# Minibinder variants against 4a-hydroxytetrahydrobiopterin dehydratase

The target was 4a-hydroxytetrahydrobiopterin dehydratase from Bacteroidia.

Target sequence: MNILIDQGWSEIDSKLIKNYVLTNFVEAINFINLIAESAENMDHHPDLKLYNYKNVRITLTTHSSGRITDKDIDLAKQVDQIYESMK

Starting binder sequence: SQVKLRIRRSKDKIKSIFRKNGARVVQAGNVIAVFIEIEGKPIFLLFKIEIYEGEPSVQAVVERENVDLVIDFLKEKGGNVEYELIKEYSANQ

The two are predicted to dock like this:
Amino acid sequence: MNILIDQGWSEIDSKLIKNYVLTNFVEAINFINLIAESAENMDHHPDLKLYNYKNVRITLTTHSSGRITDKDIDLAKQVDQIYESMK
Amino acid sequence: SQVKLRIRRSKDKIKSIFRKNGARVVQAGNVIAVFIEIEGKPIFLLFKIEIYEGEPSVQAVVERENVDLVIDFLKEKGGNVEYELIKEYSANQ
């Protein structure tokens, strides 16, 4: 958890939230597609919002538990890894 | 914590090594995502495709604890591999 906060994740109302700015619209779509592959691999899915053409907001929680679980933390780490690889 | 490695292998060789060894391999743009189990451990790998010093290579973002496991896997399955550490990340830095 502390690692995620240091990486810019916010914990709000039992959800992990982070906003990313990509270079352009296509890169934002590439980011989302890579996240989708991670989510399918884990069978754990975030909320995703693409807005202002190159911004992506990721929201993570475990709906069945009503709280943040290890699955949320693991997927959040993979999202940050994806973003870093695209730089 | 994570590290960034440069691995002197083409994207095609990277994809082939992992696909032949049971990985799910996906490319979006210049990034290849690999989902594999190595020695019973689930490993998530990301490679950025590049040309470095006129030759095909990839940059990999790898958890520090998995570096040896991944490099040993690449050597075992694809032959000797040239790589270097190009960046270190810290949770506190």

All structures and binding effects reported here were computed, and experiments might show something different.

## The C-terminal loop and the face of the sheet

Binding was evaluated for the binder mutation N92H, which was predicted neither to help nor to hurt. Asparagine and histidine at this loop position both only grazed target D6. The starting design remained the parent, the best design so far and the basis for the next variant.

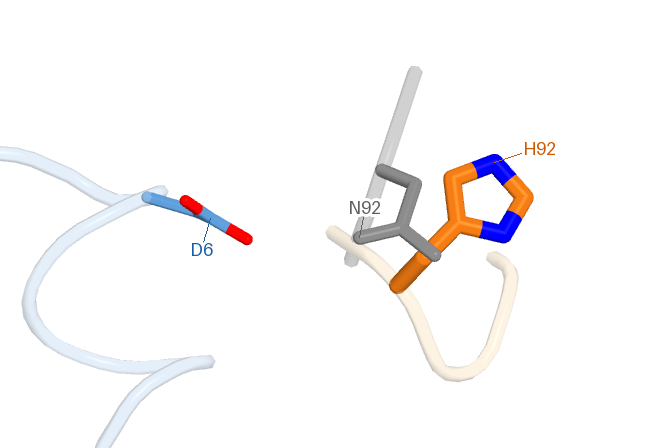
Close-up of N92H near target D6, with the old side chain in gray, the new one in orange and the target in blue. Throughout, dashed lines are the polar contacts of just the one model drawn; the text counts only contacts that most of the models share.

The pair K4Y and F35L amounted to a predicted downgrade. In the parent, K4 on strand 1 formed a salt bridge with target E84, and F35 on strand 3 lay against target E37, S38 and N41. The mutations removed a positive charge and an aromatic ring, but the variant could not be placed reliably on the target, and neither change could be blamed alone.

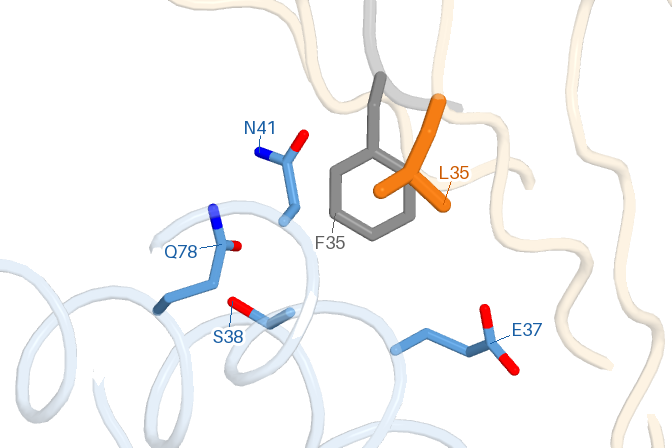
F35L with target E37, S38, N41 and Q78.

Incorporating A91H left predicted affinity about the same. Neither side chain at this loop position made a lasting contact with the target, and the parent was kept.

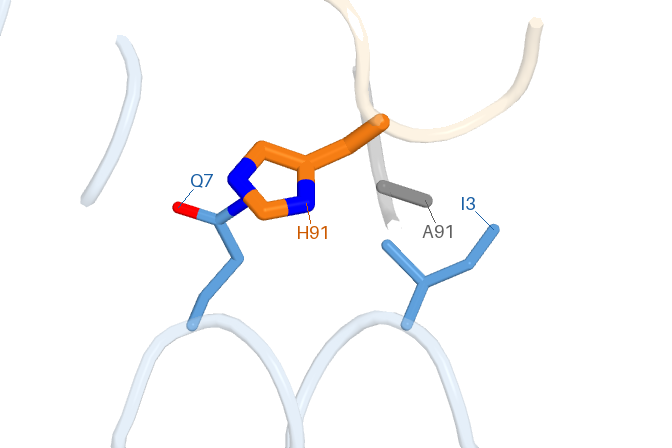
A91H with target I3 and Q7.

As a result of L46N, predicted affinity was gained, and the variant became the parent. On strand 4, the leucine had packed against target Q81, I82 and S85. The asparagine still met I82 and S85 and formed a hydrogen bond to Q81, suggesting that a small amide suited this partly polar patch. Target Q81 also gained a hydrogen bond to the backbone of binder F44 and a contact with binder V61, while losing its bond to binder E63. Binder K48 settled against target K87.

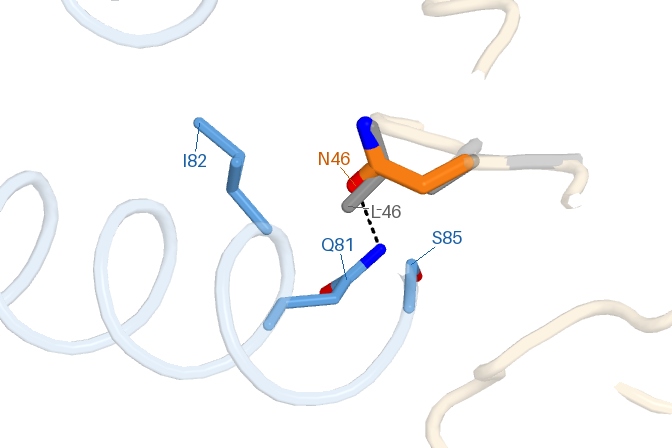
L46N with target Q81, I82 and S85.

## The hairpin of strands 2 and 3

Due to R24K and G29H together, the modelled interaction was severely undermined. Binder R24 on strand 2 had formed a salt bridge with target E37, and G29 in the following loop had brushed target N30. The variant gave no trustworthy binding arrangement. Glycine permits turn geometries that other residues resist, so loop strain was one possible cause, although G29H was not tested alone.

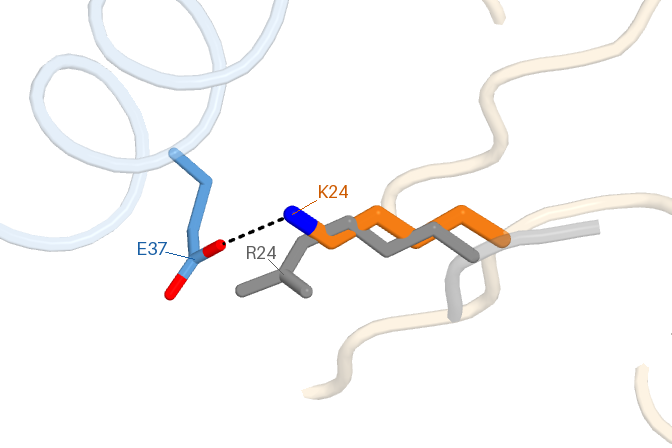
R24K with target E37.

Binding was next evaluated for R24K with V31A, a combination predicted to hurt it. The lysine preserved the salt bridge to target E37. On strand 3, V31 had nestled against target L34, S85 and M86, whereas alanine scarcely reached L34 and M86. Binder N46 added packing against target Q81. Poorer cover of the hydrophobic patch was a plausible cause, but a cost from R24K could not be excluded.

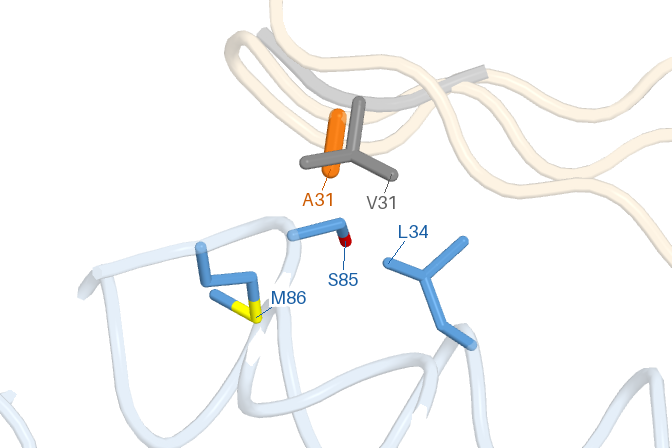
V31A with target L34, S85 and M86.

A28G was a downgrade to predicted binding. The alanine on strand 2 had rested against target N30 and L34, which glycine only skimmed. Losing the methyl group probably loosened the fit and made the strand more flexible, outweighing a new hydrogen bond from binder R24 to the backbone of target E37.

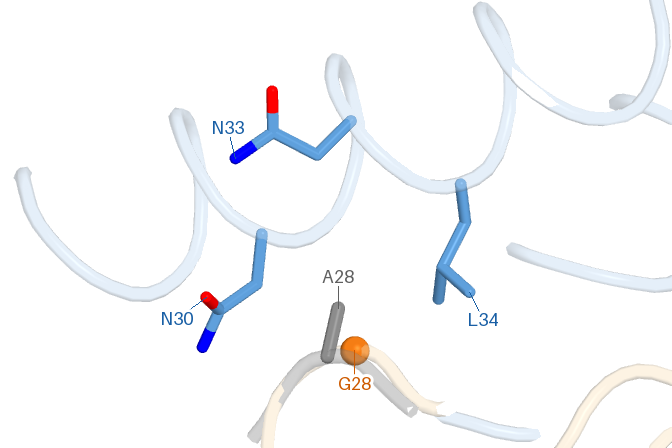
A28G with target N30, N33 and L34.

## Side chains facing the target helices

Incorporating Q2L greatly boosted predicted affinity, and the mutation joined L46N in the parent. The glutamine on strand 1 had made only marginal contact with target Q81, while leucine packed against it. A glutamine such as Q81 has a hydrocarbon stem beneath its polar tip, which may explain why a nonpolar partner suited it.

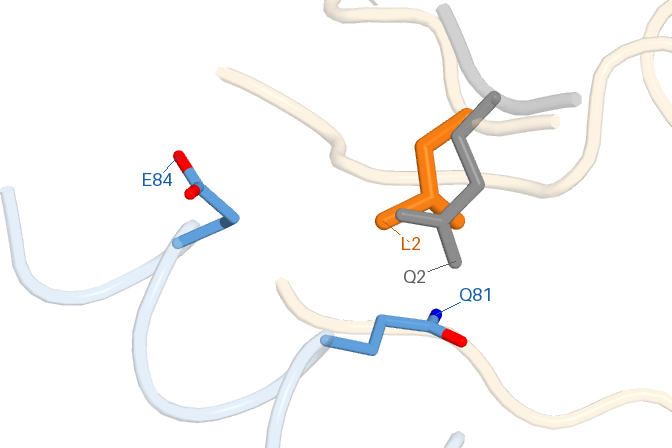
Q2L with target Q81 and E84.

As a result of F44L, predicted affinity was lost. The phenylalanine on strand 4 had covered target Q78, Q81 and I82. Leucine kept the first two contacts and the backbone hydrogen bond to Q81 but fell short of I82, and binder V31 lost contact with target S85. Whether these differences caused the decline was unclear.

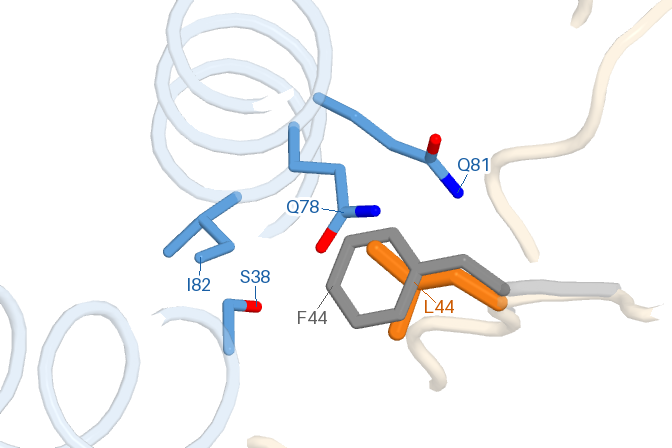
F44L with target S38, Q78, Q81 and I82.

Due to A28L, the computed interaction was weakened. Leucine kept the contact with target L34 but exchanged target N30 for N33, and binder N46 lost its hydrogen bond to target Q81. Together with the glycine result, this suggested a site best fitted by a single methyl group.

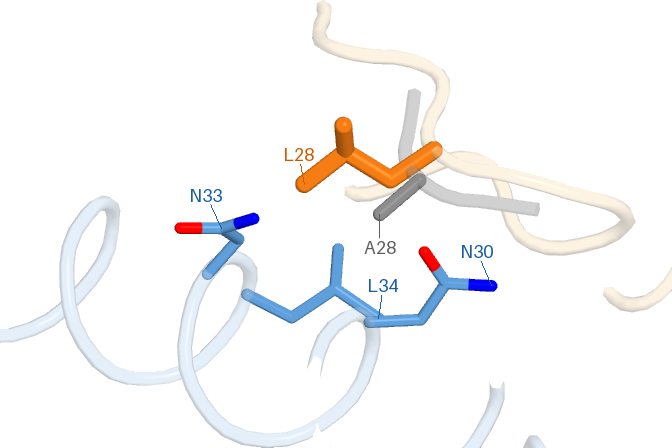
A28L with target N30, N33 and L34.

When L2F was evaluated, it neither helped nor hurt predicted binding. Phenylalanine lay against target Q81 as leucine had, although the hydrogen bond from binder N46 to that residue disappeared. The position appeared to accept either hydrophobic side chain, and leucine was retained.

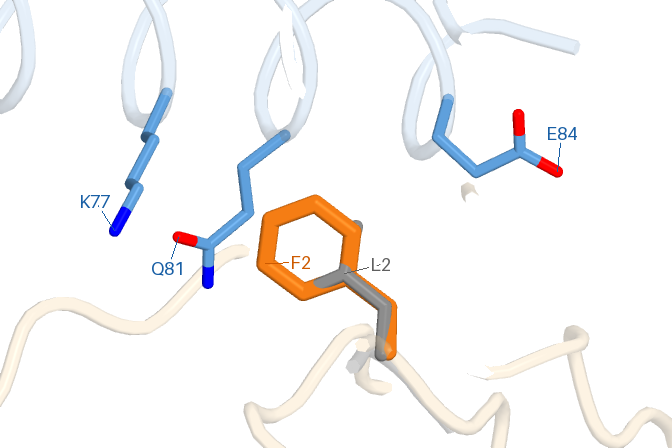
L2F with target K77, Q81 and E84.

## Around the target's C-terminal helix

Y89E proved a predicted upgrade and was carried forward. The loop tyrosine had packed against target E84 and hydrogen-bonded to it, whereas glutamate made no persistent target contact. Strand 1 took over: binder L2 and K4 both packed against E84, and K4 regained the salt bridge seen in the starting design. Removing the tyrosine may have freed E84 for these partners. The gain came despite loss of the hydrogen bond between binder N46 and target Q81.

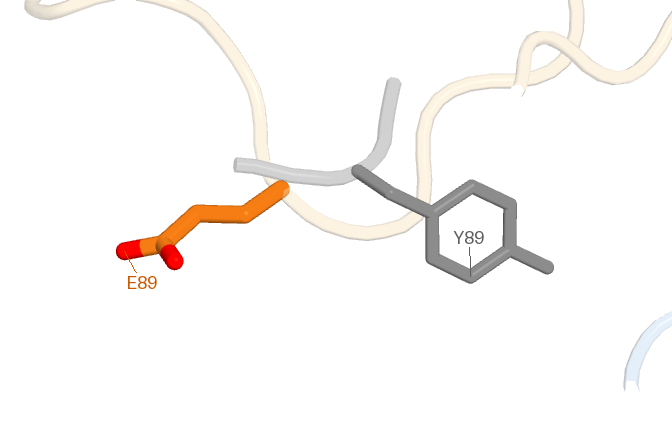
Y89E, with the old binder laid onto the new pose and no target residue near enough to draw.

Incorporating F44A did not appreciably alter predicted affinity, so the parent kept F44. Alanine retained the packing against target Q78 and the backbone hydrogen bond to target Q81, but gave up the ring's packing against Q81 and I82. Binder N46 recovered its hydrogen bond to Q81 and left target S85, while binder V61 lost a backbone hydrogen bond to Q81. Because alanine also lacked the I82 contact, that loss alone could not account for the F44L result. The two variants had different parents, and their contacts did not settle the discrepancy.

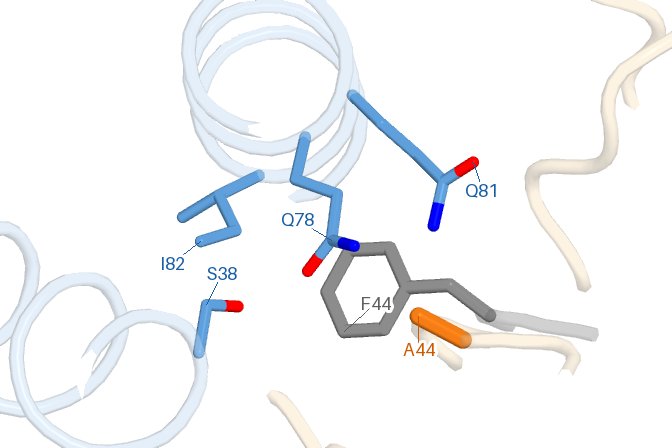
F44A with target S38, Q78, Q81 and I82.

As a result of K4R and L45V together, computed affinity rose, and both entered the parent. Lysine had packed against target E84 and formed a salt bridge with it. Arginine kept the bridge and hydrogen-bonded to the E84 backbone, as its guanidinium group can donate to several acceptors at once. On strand 4, valine hardly met target Q81, like the leucine before it. Binder K48 regained packing against target K87, and binder N46 lost contact with target I82. The contacts pointed toward arginine, but neither mutation was tested separately.

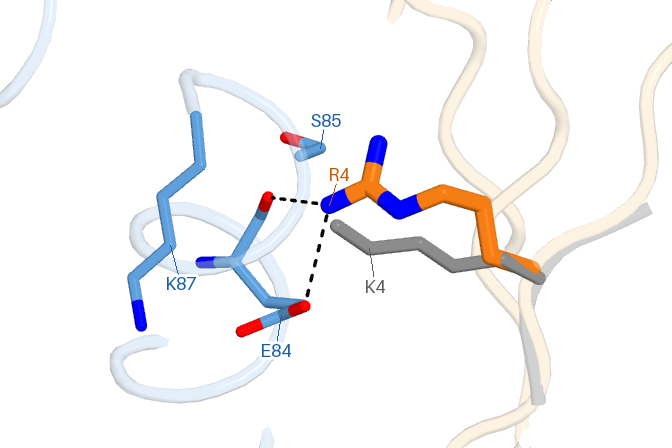
K4R with target E84, S85 and K87.

## Strand 2 beside target N33

With V26M, the modelled interaction was essentially undisturbed, and valine stayed. Methionine kept valine's contact with target E37 and extended to target N33, while binder R24 came to rest against target N41. The extra contact brought no evident benefit, perhaps because a flexible side chain costs more to hold in place.

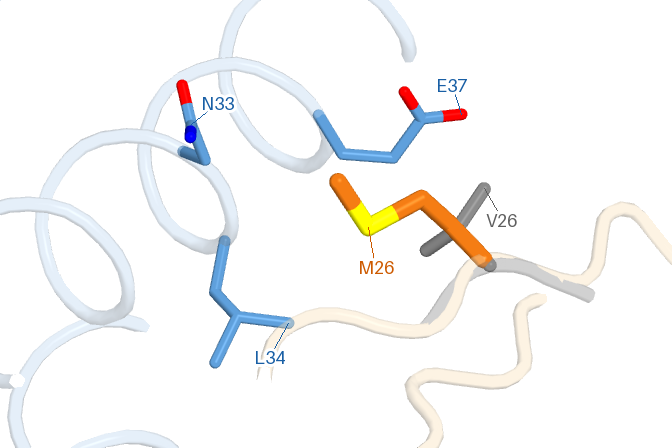
V26M with target N33, L34 and E37.

Binding was evaluated for A28D, which was predicted to hurt it. Aspartate kept alanine's contacts with target N30 and L34 and added both packing and a hydrogen bond with target N33. The cost of placing a larger, charged group beside the hydrophobic L34 probably exceeded the value of that bond.

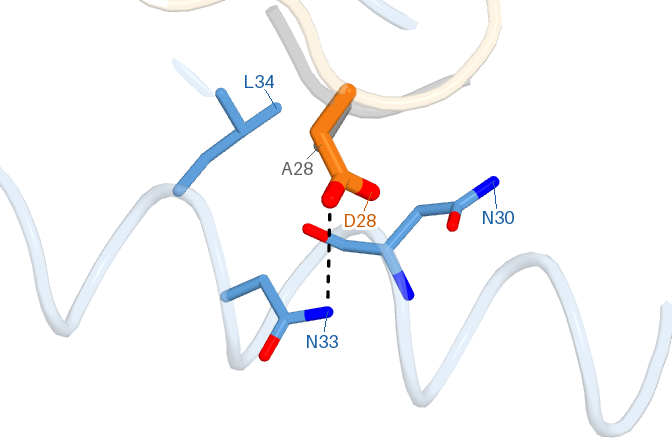
A28D with target N30, N33 and L34.

## Strands 4 and 5 beside target Q81

V61W was a large downgrade to predicted binding. On strand 5, tryptophan retained valine's backbone hydrogen bond to target Q81 and its packing against target E84 and S85. However, binder R4 lost both its salt bridge and its hydrogen bond to E84, and binder K48 no longer packed against target K87, although binder N46 regained target I82. The bulky indole appeared to disrupt its neighbours' contacts while keeping its own.

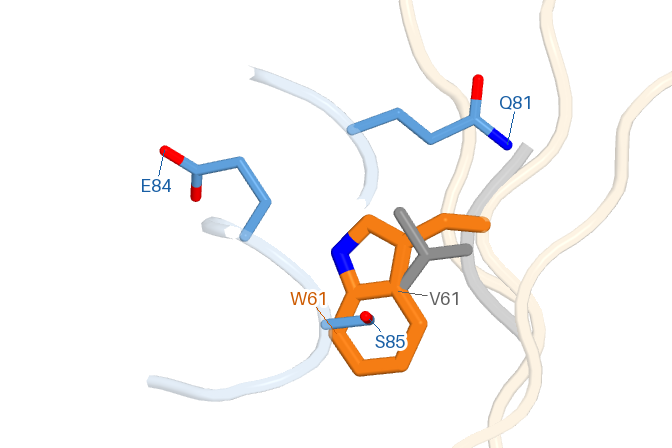
V61W with target Q81, E84 and S85.

Incorporating V45N sharply reduced predicted affinity. Both residues made only glancing contact with target Q81, and the separation of binder V31 from target S85 seemed too small a change to explain the result. Side chains alternate sides along a strand, so with binder positions 44 and 46 facing the target, position 45 probably faced the binder's core, where a polar amide could destabilize the fold.

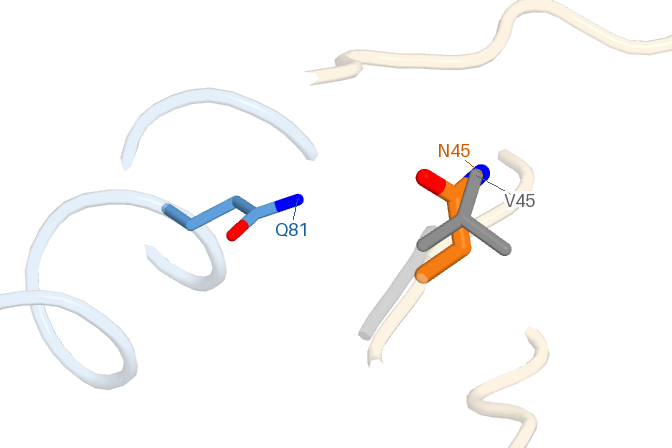
V45N with target Q81.

As a result of E63H, predicted affinity was neither gained nor lost, and the parent was kept. The glutamate on strand 5 had only grazed target Q81, and histidine made similarly faint contact with target K77 and Q81.

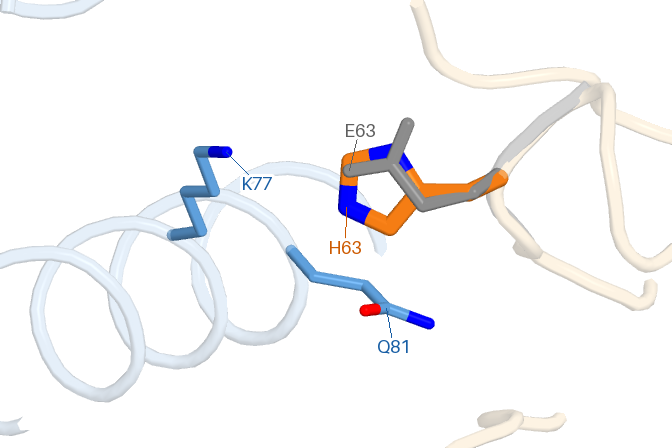
E63H with target K77 and Q81.

## The whole interface

The best design carried Q2L, K4R, L45V, L46N and Y89E. It ranked far above the starting design in predicted binding, and its interface was modelled with confidence.

Final binder sequence: SLVRLRIRRSKDKIKSIFRKNGARVVQAGNVIAVFIEIEGKPIFVNFKIEIYEGEPSVQAVVERENVDLVIDFLKEKGGNVEYELIKEESANQ

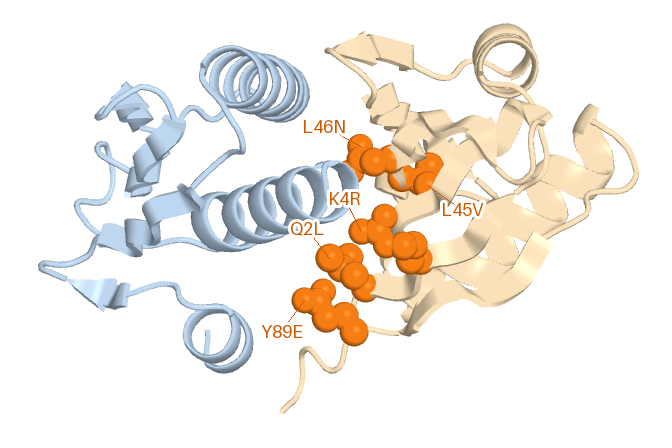
The final complex, with the target in pale blue, the binder in pale orange and the side chains that differ from the start as orange spheres.

The predictions favored a binder sheet laid across two target helices. Along the helix bearing target Q81, E84 and S85, they favored a hydrophobic residue at binder position 2, either leucine or phenylalanine, with asparagine over leucine at 46 and a compact valine at 61. Target Q81 also formed hydrogen bonds with the binder backbone at 44 and 61. Phenylalanine or alanine served at 44, whereas leucine fared worse. Over target L34, the preferred design used alanine at binder position 28 and valine at 31, while V26 and F35 covered the surface around target E37.

Positive binder side chains bordered this packing: R4 paired with target E84, R24 paired with target E37, and K48 bonded to the backbone of target K87. The evidence for particular residues at binder positions 4, 24, 31 and 35 came only from paired mutations and was less certain.

The predictions argued against glycine, bulk or negative charge at binder position 28, tryptophan at 61, and a polar residue in place of the hydrophobic one at 45. They also preferred glutamate to tyrosine at 89, apparently because this left target E84 to strand 1. The substitutions tried at the peripheral binder positions 63, 91 and 92 made little difference, and added contacts alone did not ensure better predicted binding.